# Editing a nanobody against an archaeal CARDB domain protein

Target, a CARDB domain-containing protein from Candidatus Micrarchaeota: MTTFHISTKFYPIRLNAFMRNEVELTIEIENTGKEPLWTQCEVAVPAAVSLAADKEVERGRINVGIVNPNEIMTKKCKIYGSAKSYPDVYSIKLTVYGFGKDAAIVAREDKTVELRCERIR

Starting nanobody: QVQLQESGGGLVQAGGSLRLSCAASGNIDDNWVLGWYRQAPGKEREFVAGILNDAPMYADSVKGRFTISRDNAKNTVYLQMNSLKPEDTAVYYCAAVDLLTGERYWGQGTQVTVSS

Backbone model:
Amino acid sequence: MTTFHISTKFYPIRLNAFMRNEVELTIEIENTGKEPLWTQCEVAVPAAVSLAADKEVERGRINVGIVNPNEIMTKKCKIYGSAKSYPDVYSIKLTVYGFGKDAAIVAREDKTVELRCERIR
Amino acid sequence: QVQLQESGGGLVQAGGSLRLSCAASGNIDDNWVLGWYRQAPGKEREFVAGILNDAPMYADSVKGRFTISRDNAKNTVYLQMNSLKPEDTAVYYCAAVDLLTGERYWGQGTQVTVSS
């Protein structure tokens, strides 16, 4: 059962602890199946960081659009640190949903990626 | 709750055109698919076309002949049906699907009859 292939990268590669700053998560989603799919990507982050600059947002959903067979779509989102962001390796959970012509879920792919958060010295 | 009201059905000669409209009431956002299904007598309801934001999908049998579009200001979805064939004869149903919950809402249907 072939579904999505998910690739990710961060820029910068780490978050600075205990201060306001951000990283950009680039998400590449390839449809390895045989049918075009309406595609959404859900991003979940730990409470020590946020998906919004001035609010605590732990979960969000990105509309990717239609991803055709063998097509790769790229989406970006930002992950924000704050005074609460202690040093750790944070797990960022991605869930890619694919919906067929009947608007029914026909594909789901999960990926966890790690974001390093370190003190500046 | 979402309620859907179709209009625009009728009798048309083969090769002709019709435009169906579906007015949606309630809160619909960019996580909803709006679309059209049809059911001919003695057959199961089948997908015709759907649209998520600006991204349409079509059943193979209607590609190139039918066009789905959406007017977000009026909360209305349209189906432009060109080059109609007798096999397009069916009751056409508007549908709305909330992709976050999986909940599905249906209109009452509008009859389309295509004569030879």

Residues are numbered sequentially along each chain, without an antibody numbering scheme. All structures and binding outcomes here were computed, and none was measured.

The site comprised target strand residues L37, W38, Q40, R61, N63, I66 and F99, with loop residues P36, K101, D102 and A103. The binder's V33, L52 and M57 lay against target W38, while its D30 and N31 hydrogen-bonded to target N63 and Q40. Binder D60 and R104 formed salt bridges with target K101 and D102, respectively. Each mutant was built on the best design so far, called the reference.

## L52F and E103L

With L52F and E103L, the binder was predicted to bind worse than the reference. In CDR2, L52 had rested on target W38, and the phenylalanine reached Q40 as well. CDR3 position 103 made no steady contact with either side chain. Elsewhere, binder Y37 lost its hydrogen bond to target D102, perhaps offsetting the added contact. The pair was dropped.

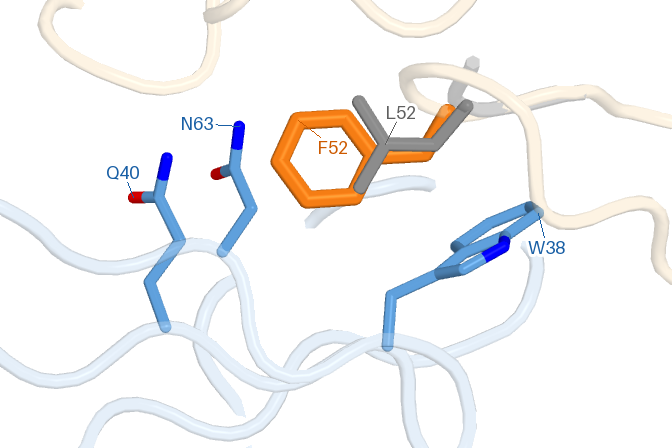
L52F near target W38, Q40 and N63, with the old side chain gray, the new one orange and target residues blue. Dashes in these pictures mark polar contacts in a single prediction; only those that persist from model to model count as bonds in the text.

## Y58F

Y58F gave a binder predicted to be about as tight as the reference. This CDR2 residue only grazed target K101, before and after, so the hydroxyl apparently contributed little. Tyrosine stayed.

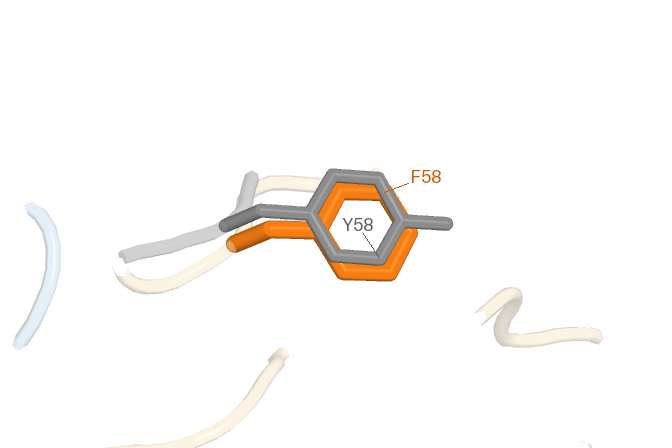
Y58F, with no target residue close enough to be drawn.

## M57F

Bearing M57F, the binder was expected to bind far less strongly. In CDR2, M57 had nestled among target P36, L37, W38, I66 and K101, whereas the mutant could not be placed reliably. A flexible methionine can probably follow this uneven surface in a way a rigid ring cannot. The edit was discarded.

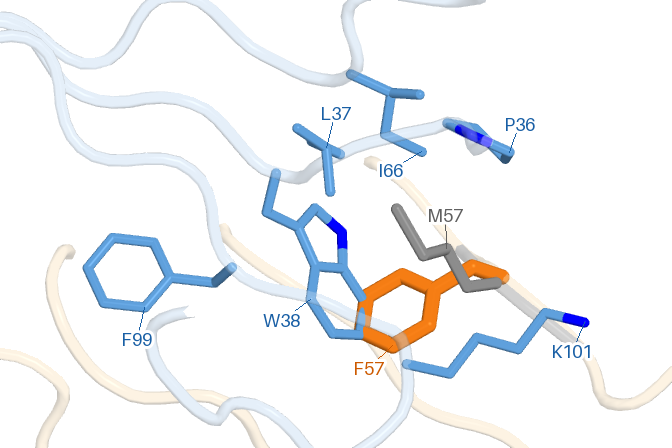
M57F laid onto the reference pose, near target P36, L37, W38, I66, F99 and K101.

## V97T

Once V97T was made, predicted binding improved. Both side chains at this CDR3 position sat against target A103. Threonine keeps valine's branched shape but swaps a methyl for a hydroxyl, which may suit the neighbourhood of a charged loop. No new hydrogen bond to the target appeared, however, so the contacts left the gain unexplained. This mutant became the reference.

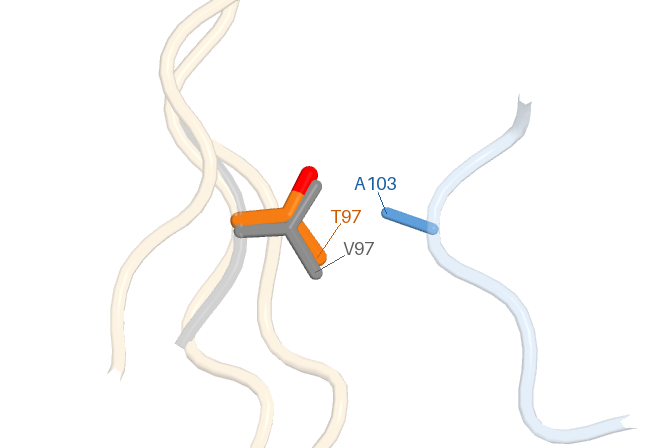
V97T beside target A103.

## I51L, L52I and M57I

As for I51L, L52I and M57I together, modelled binding ended up far worse, with no dependable pose. All three CDR2 residues had touched target W38, though I51 only lightly. Shortening the well-connected M57 to a branched isoleucine was a plausible cause, but the edits were not separated. None was kept.

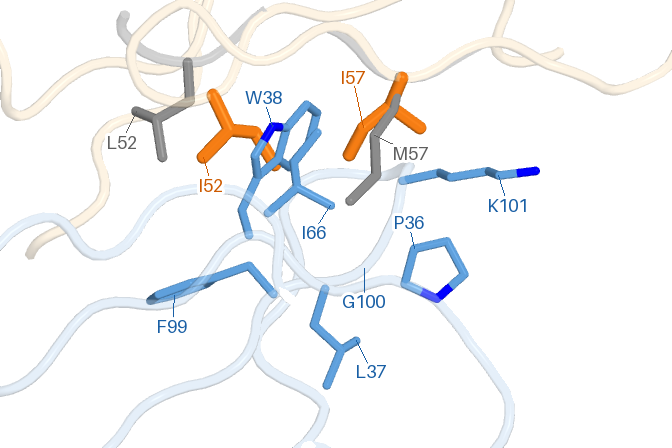
M57I and L52I laid onto the reference pose, near target P36, L37, W38, I66, F99, G100 and K101.

## G50D

G50D produced a far looser binder in the prediction, and its position on the target became uncertain. This CDR2 glycine had just brushed target W38. An aspartate there would probably crowd the indole and bury a charge, so the light contact may have reflected a lack of room. Glycine was retained.

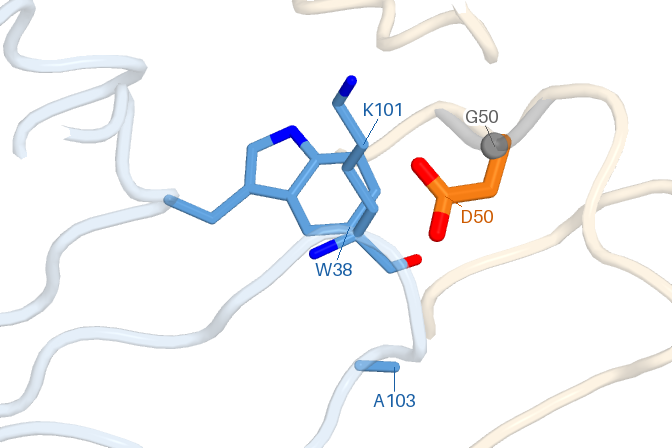
G50D laid onto the reference pose, near target W38, K101 and A103.

## L52F

Carrying L52F as its only new edit, the binder was computed to bind less strongly. Phenylalanine still met target W38, as leucine had, but the backbone hydrogen bond between binder D30 and target N63 disappeared. The ring may have nudged the neighbouring CDR1, although the earlier L52F mutant had lost a different bond. Leucine stayed.

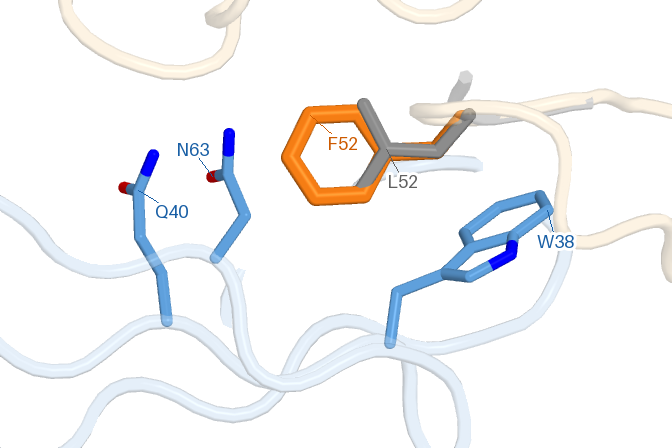
L52F near target W38, Q40 and N63.

## V33I, A55G and R104K

When V33I, A55G and R104K were made, the binder was predicted to bind better. In CDR1, I33 kept valine's contacts with target W38 and A103, and its extra carbon may have filled that space more snugly. In CDR2, G55 preserved the backbone hydrogen bond to W38 but gave up alanine's contact with I66. In CDR3, K104 still bonded to the backbone of target D102, without arginine's salt bridge or packing.

Binder M57 and L99 also lost contact with target K101 and A103, respectively. These losses offered no explanation for the gain, and no single edit could be credited. All three entered the reference.

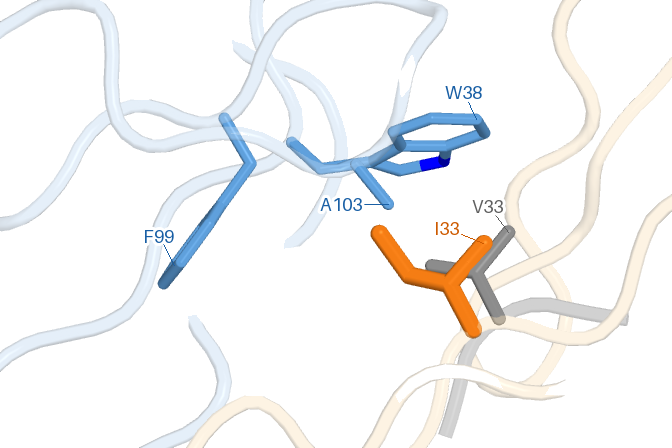
V33I near target W38, F99 and A103.

## T97F

With T97F, the binder ended up far worse in predicted binding. Threonine had touched target A103, and phenylalanine extended to D102 as well. The added contact probably meant crowding, with a large nonpolar ring pressed against an acidic residue where the smaller valine and threonine had fitted. T97 remained.

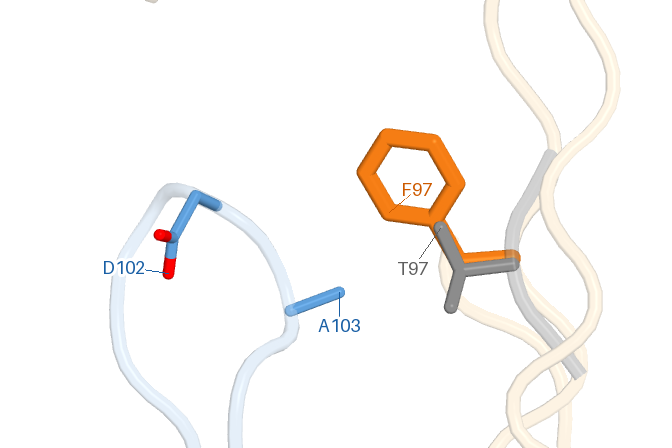
T97F near target D102 and A103.

## G50V, M57F and L100Y

The combination of G50V, M57F and L100Y was modelled as a far looser binder, without a trustworthy pose. G50 and M57 had adjoined target W38, while L100 in CDR3 had leaned on R61. M57F had been very damaging alone and might have sufficed here, so little could be learned about the other edits. The set was dropped.

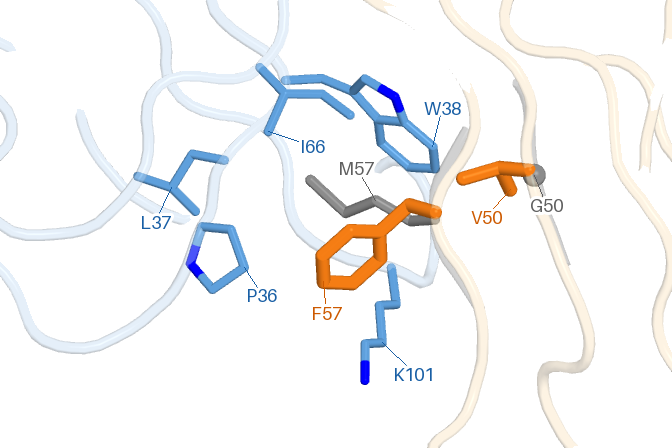
M57F and G50V laid onto the reference pose, near target P36, L37, W38, I66 and K101.

## G50W, G55M and Y58D

Bearing G50W, G55M and Y58D, the binder was expected to bind far less strongly, and no convincing complex emerged. In the reference, G55 and Y58 made backbone hydrogen bonds to target W38 and K101, respectively. Bulk in place of the glycines could have pushed CDR2 away, consistent with the other edits at position 50, though Y58D might also have contributed. The reference stood.

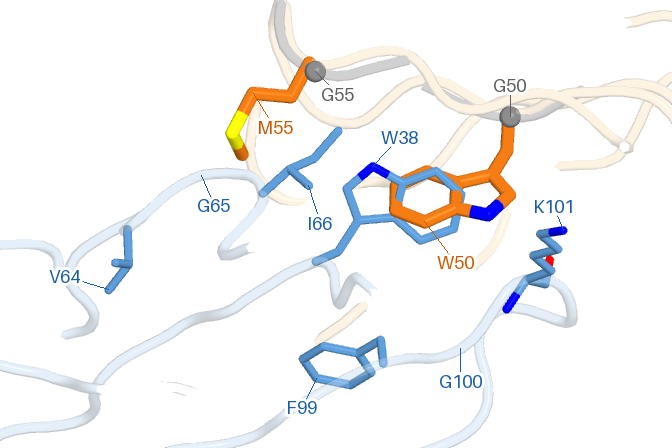
G50W and G55M laid onto the reference pose, near target W38, V64, G65, I66, F99, G100 and K101.

## E103R

After E103R, the binder was predicted to bind about equally well. Neither side chain at this CDR3 position engaged the target steadily, which probably explains why reversing the charge mattered so little. Glutamate stayed.

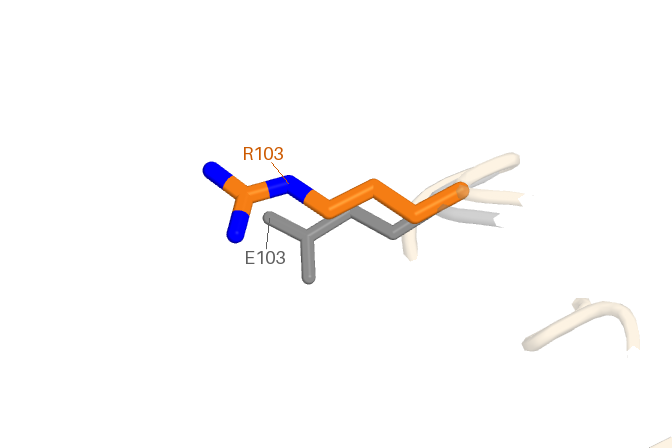
E103R, with no target residue close enough to be drawn.

## P56S

As for P56S, computed binding ended up worse. The CDR2 proline had skimmed target I66, and serine lightly touched both I66 and W38. Binder L99 even gained a backbone hydrogen bond to target R61, so the contacts did not explain the decline. Proline may have stiffened the backbone between binder G55 and M57, and it was retained.

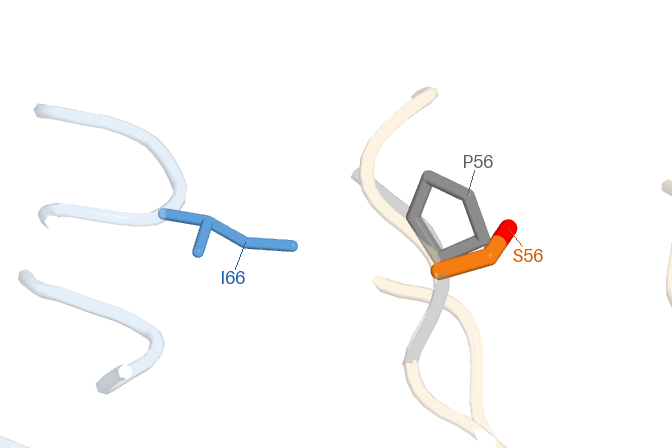
P56S beside target I66.

## W32Y and L100V

W32Y with L100V yielded a binder predicted to be tighter than the reference. CDR1 position 32 had no steady target contact either way, and the shorter V100 in CDR3 merely grazed target R61, on which leucine had rested. Smaller side chains may have let the loops settle, but the contacts showed neither why the pair helped nor which edit mattered. Both were carried forward.

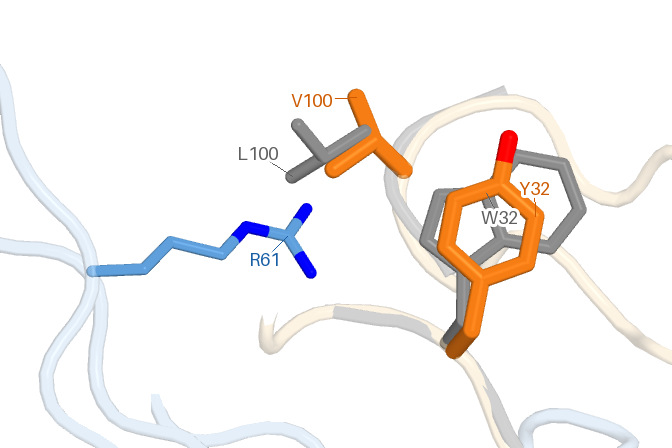
L100V and W32Y, with target R61.

## D30A, N31H and L52Y

With D30A, N31H and L52Y, the binder was modelled to bind far less strongly. In CDR1, A30 lay against target N63 without the former backbone hydrogen bond. H31 kept the bond to Q40, added one to N63 and touched R61. Y52 stayed on W38, reached G65 and bonded to N63, while binder N53 also engaged N63 and G65.

Across the interface, binder K104 lost its bond to the backbone of target D102. The new contacts may have come at the cost of shifting the binder, though no one edit could be blamed. The set was discarded.

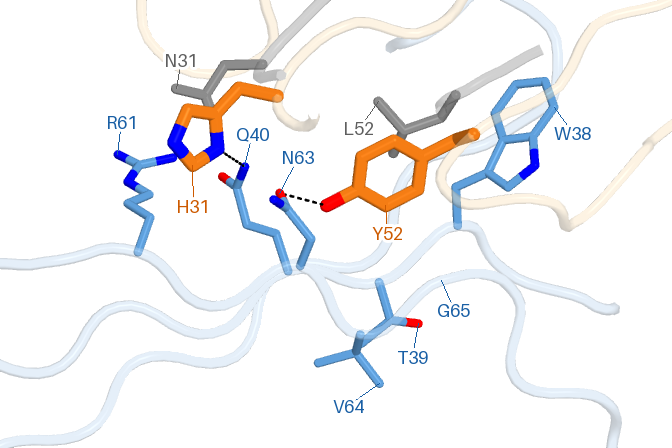
L52Y and N31H near target W38, T39, Q40, R61, N63, V64 and G65.

## Y58R and K104G

When Y58R and K104G were made, predicted binding became far worse, and the pose was unresolved. Both original residues had held the same target loop, Y58 through a backbone hydrogen bond to K101 and K104 by bonding to the D102 backbone. Glycine removed the lysine side chain, and arginine may have repelled K101, so either could have been responsible. Neither was kept.

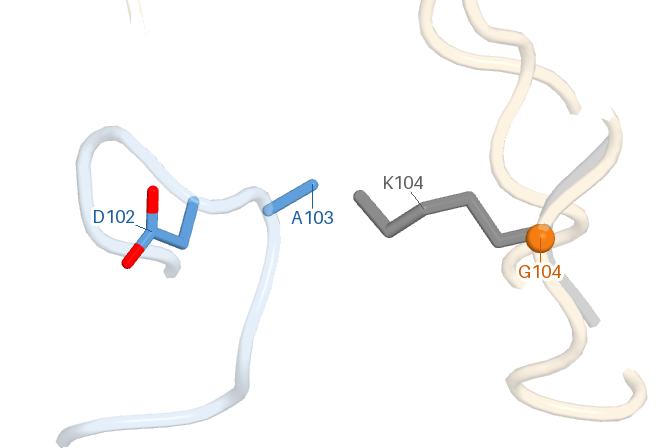
K104G laid onto the reference pose, near target D102 and A103.

## The final design

The best design carried W32Y, V33I, A55G, V97T, L100V and R104K. It was predicted to bind far better than the start, with a confidently modelled interface.

Final sequence: QVQLQESGGGLVQAGGSLRLSCAASGNIDDNYILGWYRQAPGKEREFVAGILNDGPMYADSVKGRFTISRDNAKNTVYLQMNSLKPEDTAVYYCAATDLVTGEKYWGQGTQVTVSS

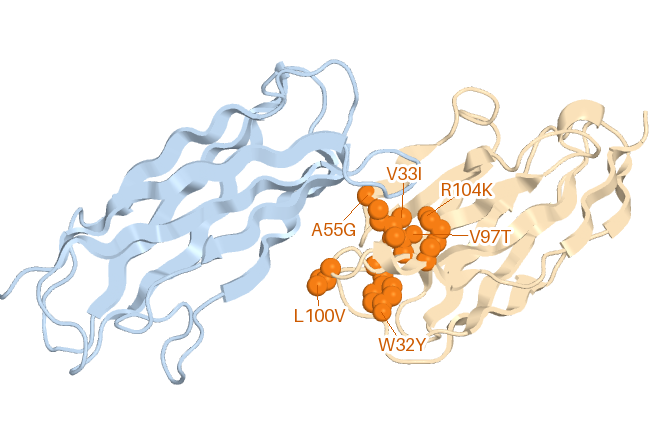
The final complex, with the target pale blue, the binder pale orange and side chains that differ from the start as orange spheres.

## What this target wants

The predictions favored a close hydrophobic fit around target W38, supplied by binder I33, F47, L52 and M57, with L99 against target F99. They preferred flexible methionine at binder position 57, leucine at 52, glycine at 50 and proline at 56. Position 55 bonded through its backbone and needed no side chain. Beside target A103, small polar threonine was the best residue tried at binder position 97.

Polar contacts framed this core. Binder D30 and N31 held target N63 and Q40, the Y58 backbone and acidic D60 held K101, and basic K104 reached the D102 backbone. The charge at binder position 103 and the hydroxyl at 58 seemed to matter little.

The predictions disfavored aromatic rings at binder positions 52, 57 and 97, and every mutant with a side chain at 50. Extra contacts were a poor guide, since several mutants that gained them were predicted to bind worse.